The target is a DUF503 domain-containing protein from a Deltaproteobacteria bacterium.

Target sequence: MVIGTLKVQVRIEGSRSLKDKRRVLKSVKDRISNMNIATAEVEDQELWQVSTLGFATVSNDPGHANSTMDHLMNLLMRHPGMDIVDSHLEIVHL

Starting nanobody, the binder, numbered sequentially along its chain: QVQLVETGGGLVQPGGSLRLSCTASGFTLGSIMMTWYRQAPGKQRELVAVIFSVGDGTNYTDSVRGRFTISRDNTKNMVYLQMNSLKPEDTAVYYCNVPTGSSWGQGTQVTVSS

A model of the two together, with the target as the first chain:
């Protein structure tokens, strides 16, 4: 069993409230809803313009897990209103 | 223990070119996602370029697209960032990042000024 994880810190400069931030994060969650990726805000819940997002996928194949994380990173890099300021990827064999 | 060493920075005039190199020790780069970040004085670190784990797919932030090229040579365990048409706003410390590393290297300084 293989688990792919990606943790990113993002900056949302256009956000002026927690409601604004939640709208941006919901847009990300909606765009990845069909990718077999679990998603959560794992840190910075109280900040308006910063979020730390955790992502995970389960696979029987390390190549597939890597490909899923590639697609996710590409989507996050292109997502409007959000800039990646840090990232950490792991592929875990269980 | 994984260590990252960035090299190839320097002082260059606007419109010039530099090639940055990243060497990782303590593991084989193989088929893993690799990234370049940069941090200008007084600013947050920003993602610049990514080379994906599968194939030779890449992506870039809009400010460098068409000017910068990320590549790797798995036989030499190296990742590169070719920077062309450099602008003063590209001045920063550049860092490579690998998934298995938990810490940043020292980076390499790129300064673009006339």
């Amino acid at each position: 069993m293989v688990i792919g994880t990606l943790k990113v810190q993002v900056r949302i400069e256009g956000s002026r409230s927690l409601k604004d931030k939640r709208r941006v994060l919901k847009s990300v969650k909606d765009r990845i809803s069909n990718m077999n990726i679990a998603t959560a805000e794992v840190e910075d819940q109280e900040l308006w313009q910063v979020s730390t997002l955790g992502f995970a996928t389960v696979s029987n194949d390390p190549g597939h897990a890597n490909s899923t994380m590639d697609h996710l990173m590409n989507l996050l890099m292109r997502h409007p209103g959000m800039d990646i300021v840090d990232s950490h990827l792991e592929i875990v064999h269980l | 223990q994984v260590q990252l060493v960035e090299t190839g920075g320097g002082l260059v005039q606007p419109g010039g070119s530099l090639r940055l190199s990243c060497t990782a020790s303590g593991f084989t780069l193989g088929s893993i996602m690799m990234t370049w970040y940069r941090q200008a004085p007084g600013k947050q670190r920003e993602l610049v370029a990514v080379i994906f784990s599968v194939g030779d797919g890449t992506n870039y932030t809009d400010s460098v697209r068409g000017r910068f090229t990320i590549s790797r040579d798995n036989t030499k365990n190296m990742v590169y960032l070719q920077m062309n048409s450099l602008k003063p706003e590209d001045t920063a410390v550049y860092y490579c990042n690998v998934p298995t590393g938990s810490s940043w290297g020292q980076g390499t300084q790129v300064t673009v000024s006339s």

Every structure and binding effect here is inferred by computation rather than observed.

We begin with two mutations in the binder: serine 31 to alanine in CDR1, and serine 53 to glycine in CDR2. Ser31 only grazes the target's Asn66, while Ser53 rests against that residue and hydrogen bonds to the target's Asp70 through both backbone and side chain. The pair is predicted to be tolerated, with no real gain, so we keep the starting design. Gly53 retains the backbone bond, and Ala31 makes a backbone bond to Asn66. New contacts like this may offset the missing hydroxyl.

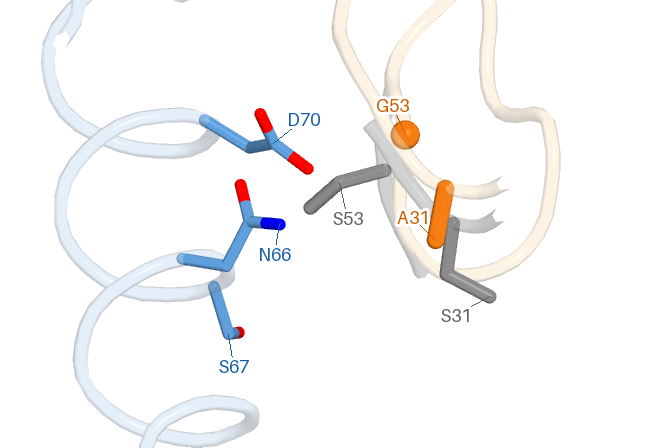
Serine 53 to glycine and serine 31 to alanine beside Asn66, Ser67 and Asp70, with old side chains gray, new ones orange and target residues blue. Only one of the repeated predictions is pictured each time, with dashes for its possible hydrogen bonds; some don't hold up in repeat predictions, and the text doesn't count them.

The next mutant changes proline 99 to isoleucine in CDR3, where the proline lies against Leu89 on a target strand. Computed binding goes down sharply, and we drop the mutant. No reliable bound arrangement emerges, so there are no contacts to explain why.

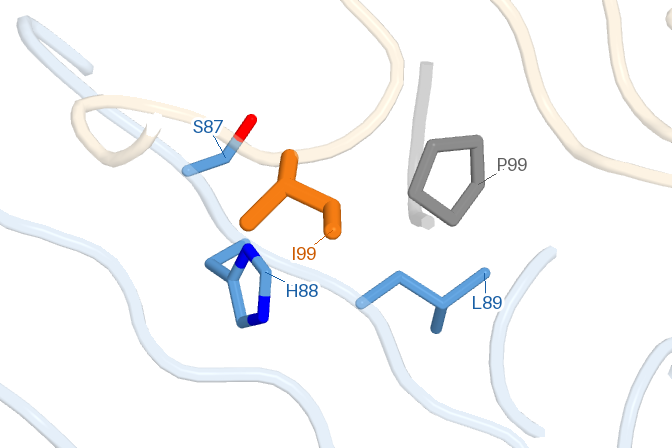
Proline 99 to isoleucine, overlaid on the earlier pose, near the target's Ser87, His88 and Leu89.

In CDR2 we try phenylalanine 52 to arginine. The ring covers Asp70, Met73 and Asn74 on a target helix. This is predicted to be severely damaging, and the binder finds no convincing placement. Arginine could in principle pair with Asp70, but a flexible, charged chain is probably a poor substitute for a flat, nonpolar ring.

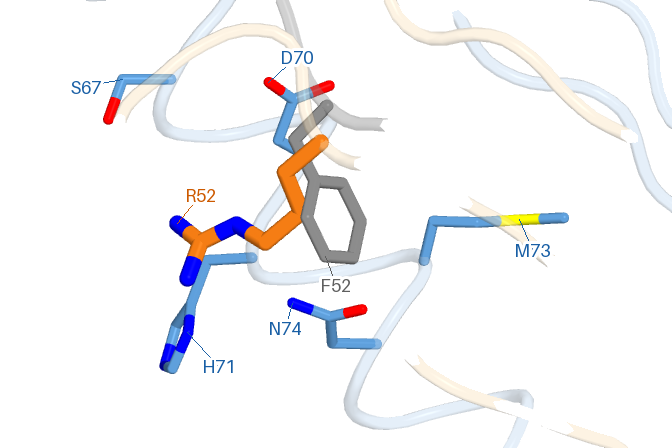
Phenylalanine 52 to arginine, with the target's Asp70, Met73 and Asn74.

Now we combine isoleucine 32 to glutamine, in CDR1, with proline 99 to isoleucine. Ile32 has no lasting contact with the target, and Pro99 meets its Leu89. Computed binding goes up substantially, making this the best design so far, and both mutations carry forward.

Ile99 nestles against the target's Leu6, Ser87 and Leu89 and forms a backbone-to-backbone hydrogen bond with Leu89. Unlike proline, it has an amide hydrogen to offer a strand. The binder's Thr100 also reaches Leu89, and its Gly101 bonds to the target's His88. Yet Ile99 alone was predicted to be damaging, so its benefit depends on Gln32, which has no steady target contact. Perhaps the glutamine helps the loops settle.

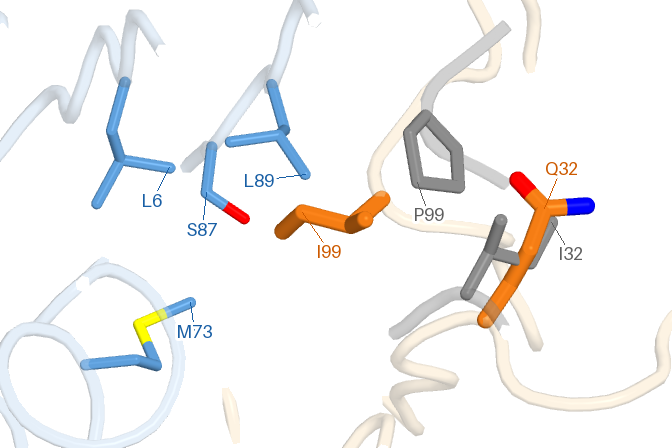
Proline 99 to isoleucine and isoleucine 32 to glutamine, with the target's Leu6, Met73, Ser87 and Leu89.

From this design, we change glycine 55 to aspartate, at a CDR2 position that makes no regular contact with the target. The mutation is predicted to be tolerated but brings no advantage, so glycine stays. The aspartate also remains clear of the target, which may be why its charge matters little.

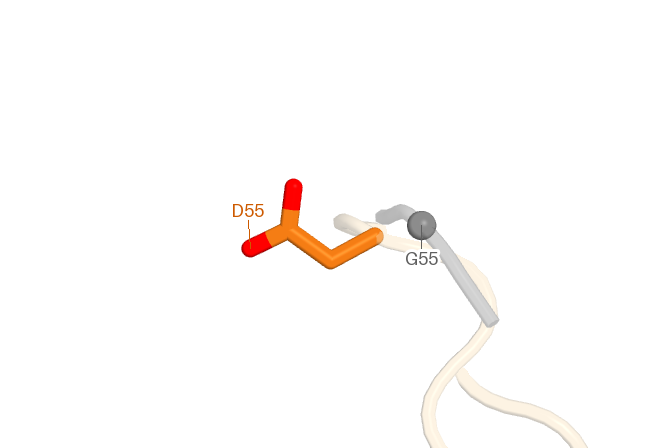
Glycine 55 to aspartate, with no target residue close enough to draw.

The next mutant pairs phenylalanine 52 to valine with glycine 101 to leucine. Phe52 lies across the target helix, and the backbone of Gly101 in CDR3 bonds to the target's His88. Computed binding goes down steeply, with no dependable pose. Valine may be too small to replace the ring, though the leucine could share the blame.

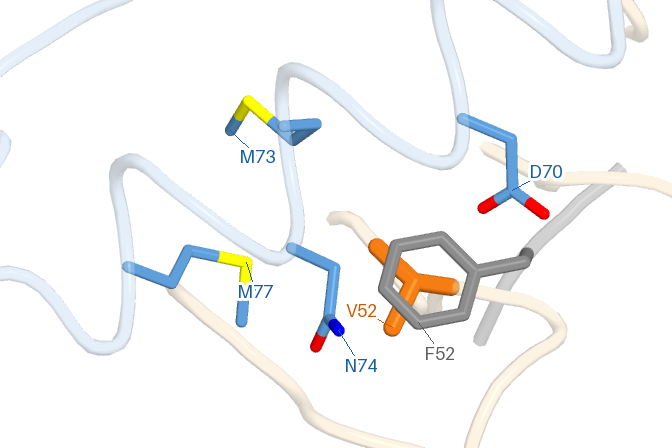
Phenylalanine 52 to valine, facing the target's Asp70, Met73, Asn74 and Met77.

What about threonine 100 to arginine? This CDR3 threonine leans on the target's Leu89. The change is predicted to be strongly damaging. Arg100 only brushes the target's His88, Leu89 and Glu90, forming no salt bridge with the glutamate, and new contacts from the binder's Gln44 and Val54 do not compensate. A compact side chain seems to fit better beside the leucine.

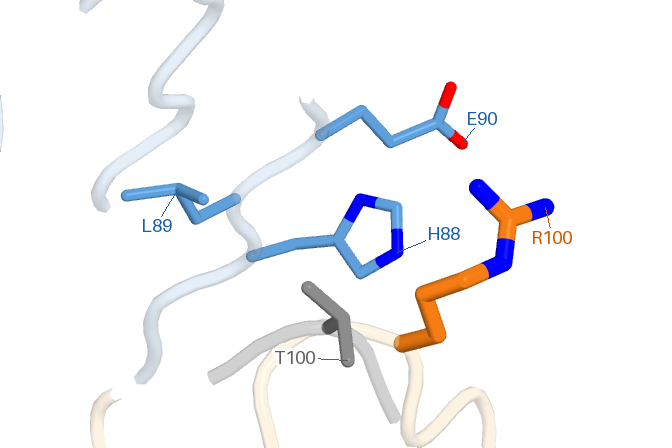
Threonine 100 to arginine, alongside the target's His88, Leu89 and Glu90.

We then take asparagine 59 to histidine together with isoleucine 99 to valine. Asn59, in CDR2, hydrogen bonds to the target's Asn74 and touches its Met77, while Ile99 sits against its Leu6, Ser87 and Leu89. Computed binding goes down a long way, and the complex has no trustworthy pose. Histidine may disturb the hydrogen bond, or valine may fall short of Leu6; this mutant cannot separate the two.

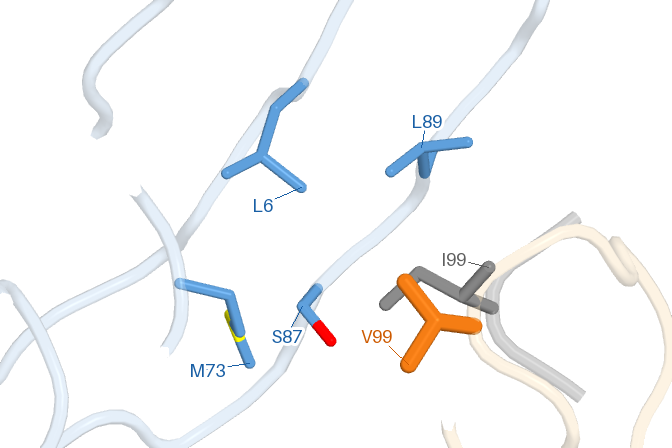
Isoleucine 99 to valine, with the target's Leu6, Met73, Ser87 and Leu89.

Next comes serine 53 to arginine, replacing the serine that hydrogen bonds to the target's Asp70. The mutation is predicted to be very damaging. Arg53 lies against the target's Asn66 and bonds to it instead. The Asp70 bonds from binder positions 53 and 54 disappear, and Ile99 loses the target's Leu6. Since the mutant with glycine here kept a backbone bond to Asp70, the likely problem is bulk displacing the loop.

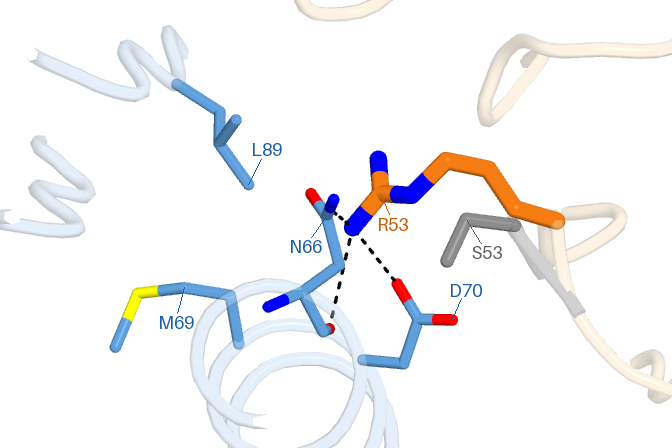
Serine 53 to arginine, near the target's Asn66, Met69, Asp70 and Leu89.

We return to the ring over the target's Asp70, Met73 and Asn74 with phenylalanine 52 to threonine. Computed binding goes down heavily, and no credible pose is found. As with arginine and valine, the simplest inference is that this patch of helix needs the ring's broad surface.

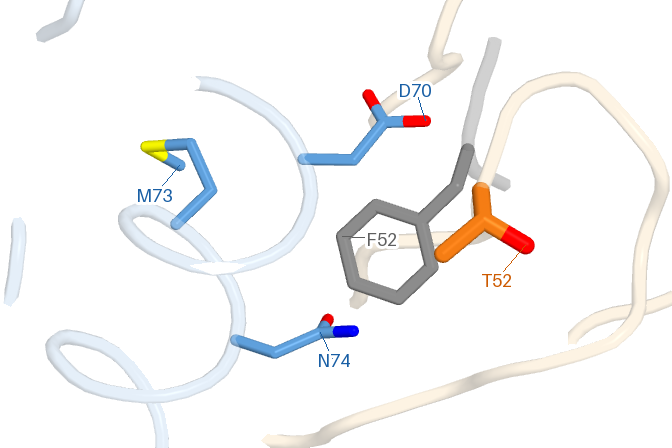
Phenylalanine 52 to threonine, opposite the target's Asp70, Met73 and Asn74.

Glycine 55 to alanine adds just a methyl group at a position that stays off the target. It is predicted to be highly damaging. Ala55 makes no steady contact either, although Ile99 loses touch with the target's Leu6. The local contacts do not explain this, and because aspartate was tolerated, we cannot argue that only glycine fits.

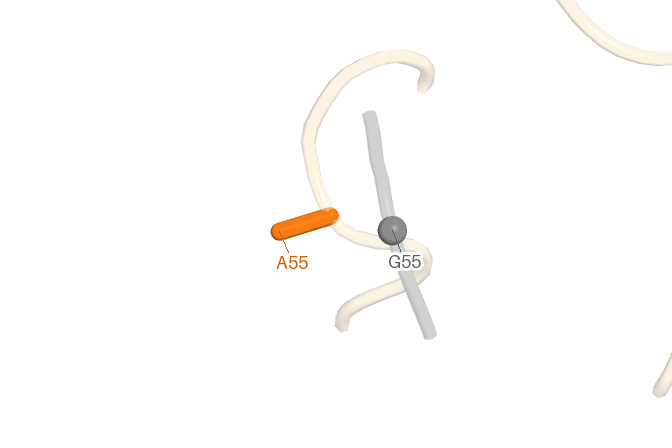
Glycine 55 to alanine, with no target residue within drawing range.

Back in CDR3, we change glycine 101 to asparagine, where the glycine backbone bonds to the target's His88. This is predicted to be advantageous, and Asn101 joins the best design so far. The asparagine only skims His88 and the backbone bond is gone, so contacts do not account for the gain. One possibility is that replacing glycine steadies the loop.

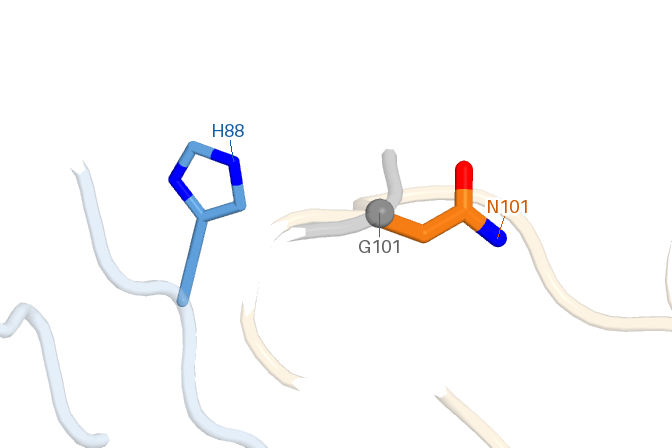
Glycine 101 to asparagine, beside the target's His88.

The next mutant has leucine 29 to valine, at a CDR1 residue with no persistent target contact. Computed binding goes up, and we carry Val29 forward in the best design so far. The valine also stays off the target, but the binder's Ser102 gains a hydrogen bond to the target's His88. The effect is presumably indirect, perhaps through how the loops sit together.

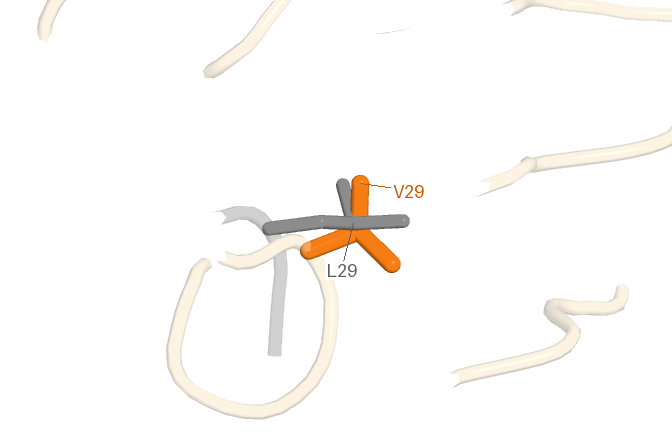
Leucine 29 to valine, with no target residue near enough to show.

Also in CDR1, we try methionine 33 to tyrosine. The methionine rests on the target's Asp70 and Met73. The swap is predicted to be severely damaging. Tyr33 hydrogen bonds to Asp70 and reaches the target's Leu89, but the binder's Ser53 loses its bonds to Asp70, and Val54 leaves the target's Ser67. The rigid ring appears to win its contacts at the expense of CDR2.

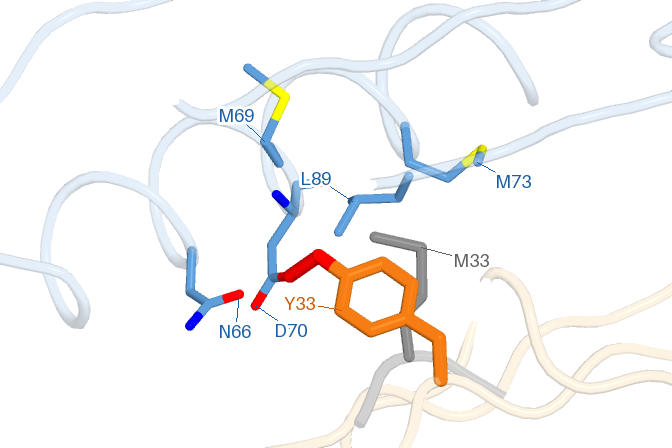
Methionine 33 to tyrosine, among the target's Asn66, Asp70, Met73 and Leu89.

Two CDR2 mutations follow: valine 50 to asparagine and asparagine 59 to aspartate. Both original residues touch the target's Met77, and Asn59 also bonds to its Asn74. Computed binding goes down sharply. Asn50 hydrogen bonds to the target's Arg78, and Asp59 forms a salt bridge with it while still bonding to Asn74. However, both leave Met77 and the binder shifts, so that its framework Tyr37 loses the target's Val85 and Asp86. The new polar contacts seem a poor trade for the original seating.

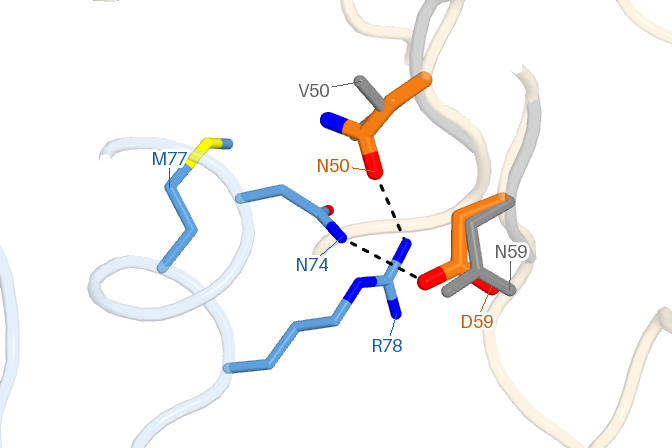
Asparagine 59 to aspartate and valine 50 to asparagine, with the old binder overlaid on the new pose, near the target's Asn74, Met77 and Arg78.

In CDR3 we combine isoleucine 99 to threonine with threonine 100 to methionine. Both original residues contact the target's Leu89, and Ile99 also reaches its Leu6 and Ser87. Together they are predicted to be strongly damaging. Thr99 keeps the backbone bond to Leu89 and adds one to the target's His88, but loses Leu6 and Ser87. Met100 makes only glancing contact, and the binder's Ser102 lets go of His88. Backbone bonding apparently cannot replace close side-chain fit, though either mutation could be responsible.

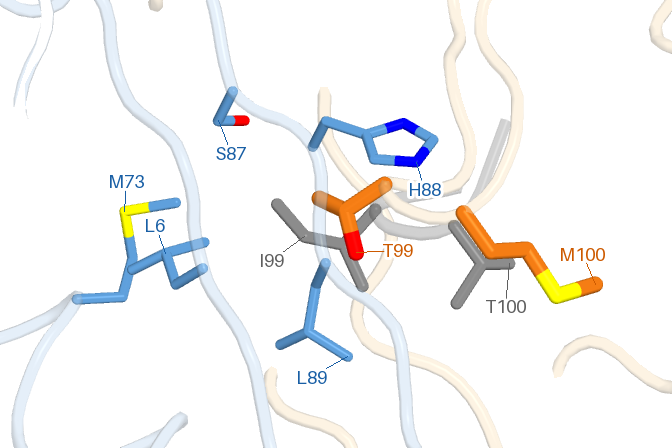
Isoleucine 99 to threonine and threonine 100 to methionine, with the target's Leu6, Ser87, His88 and Leu89.

We also try methionine 34 to valine with isoleucine 99 to serine. Met34, in CDR1, has no steady target contact, whereas Ile99 fits against the target's Leu6, Ser87 and Leu89. Computed binding goes down greatly, leaving no reliable pose. Serine probably gives up needed nonpolar contact, but Val34 might also unsettle the nanobody's own fold.

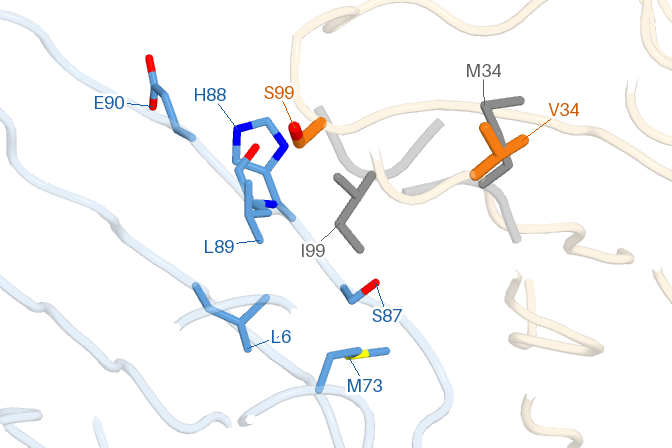
Isoleucine 99 to serine and methionine 34 to valine, with the target's Leu6, Met73, Ser87 and Leu89.

The best design overall carries Val29, Gln32, Ile99 and Asn101. Its computed binding is far better than at the start, and its interface is modelled with confidence.

Final sequence: QVQLVETGGGLVQPGGSLRLSCTASGFTVGSQMMTWYRQAPGKQRELVAVIFSVGDGTNYTDSVRGRFTISRDNTKNMVYLQMNSLKPEDTAVYYCNVITNSSWGQGTQVTVSS

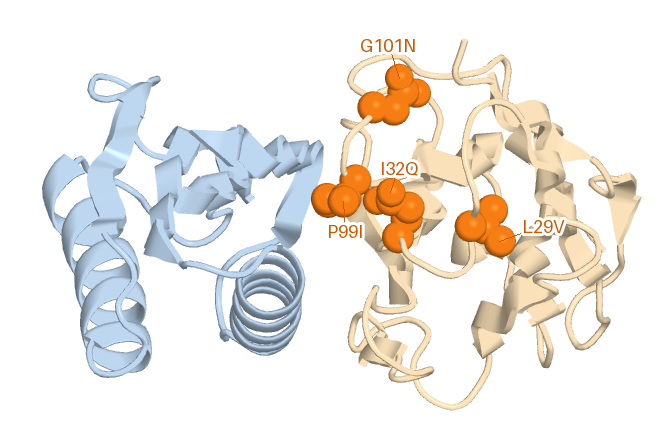
The whole final complex, with the target pale blue, the binder pale orange and side chains that differ from the start as orange spheres.

So what does this target want? The predictions favor a binder that grips a helix and a neighboring strand together. On the helix, they favor the aromatic Phe52 and flexible Met33 over the target's Asp70 and Met73, with a small residue at binder position 53 so that CDR2 can hydrogen bond to Asp70. Further along, nonpolar Val50 and neutral Asn59 cover the target's Met77, and Asn59 bonds to its Asn74.

On the strand, they favor hydrophobic Ile99 against the target's Leu6 and Leu89, provided Gln32 accompanies it, with compact Thr100 beside it and Ser102 bonding to the target's His88. The framework residues Tyr37 and Leu47, never mutated here, hold the target's Ile84 to Ser87. Val29 and Asn101 help the prediction while making little or no contact.

The predictions argue against removing the ring at binder position 52, placing arginine at 53 or 100, and putting tyrosine at 33 or alanine at 55. Every mutant that shrinks Ile99 also fares poorly, though always alongside another mutation. Finally, they disfavor adding a hydrogen bond or salt bridge when it pulls the binder away from the contacts it already has.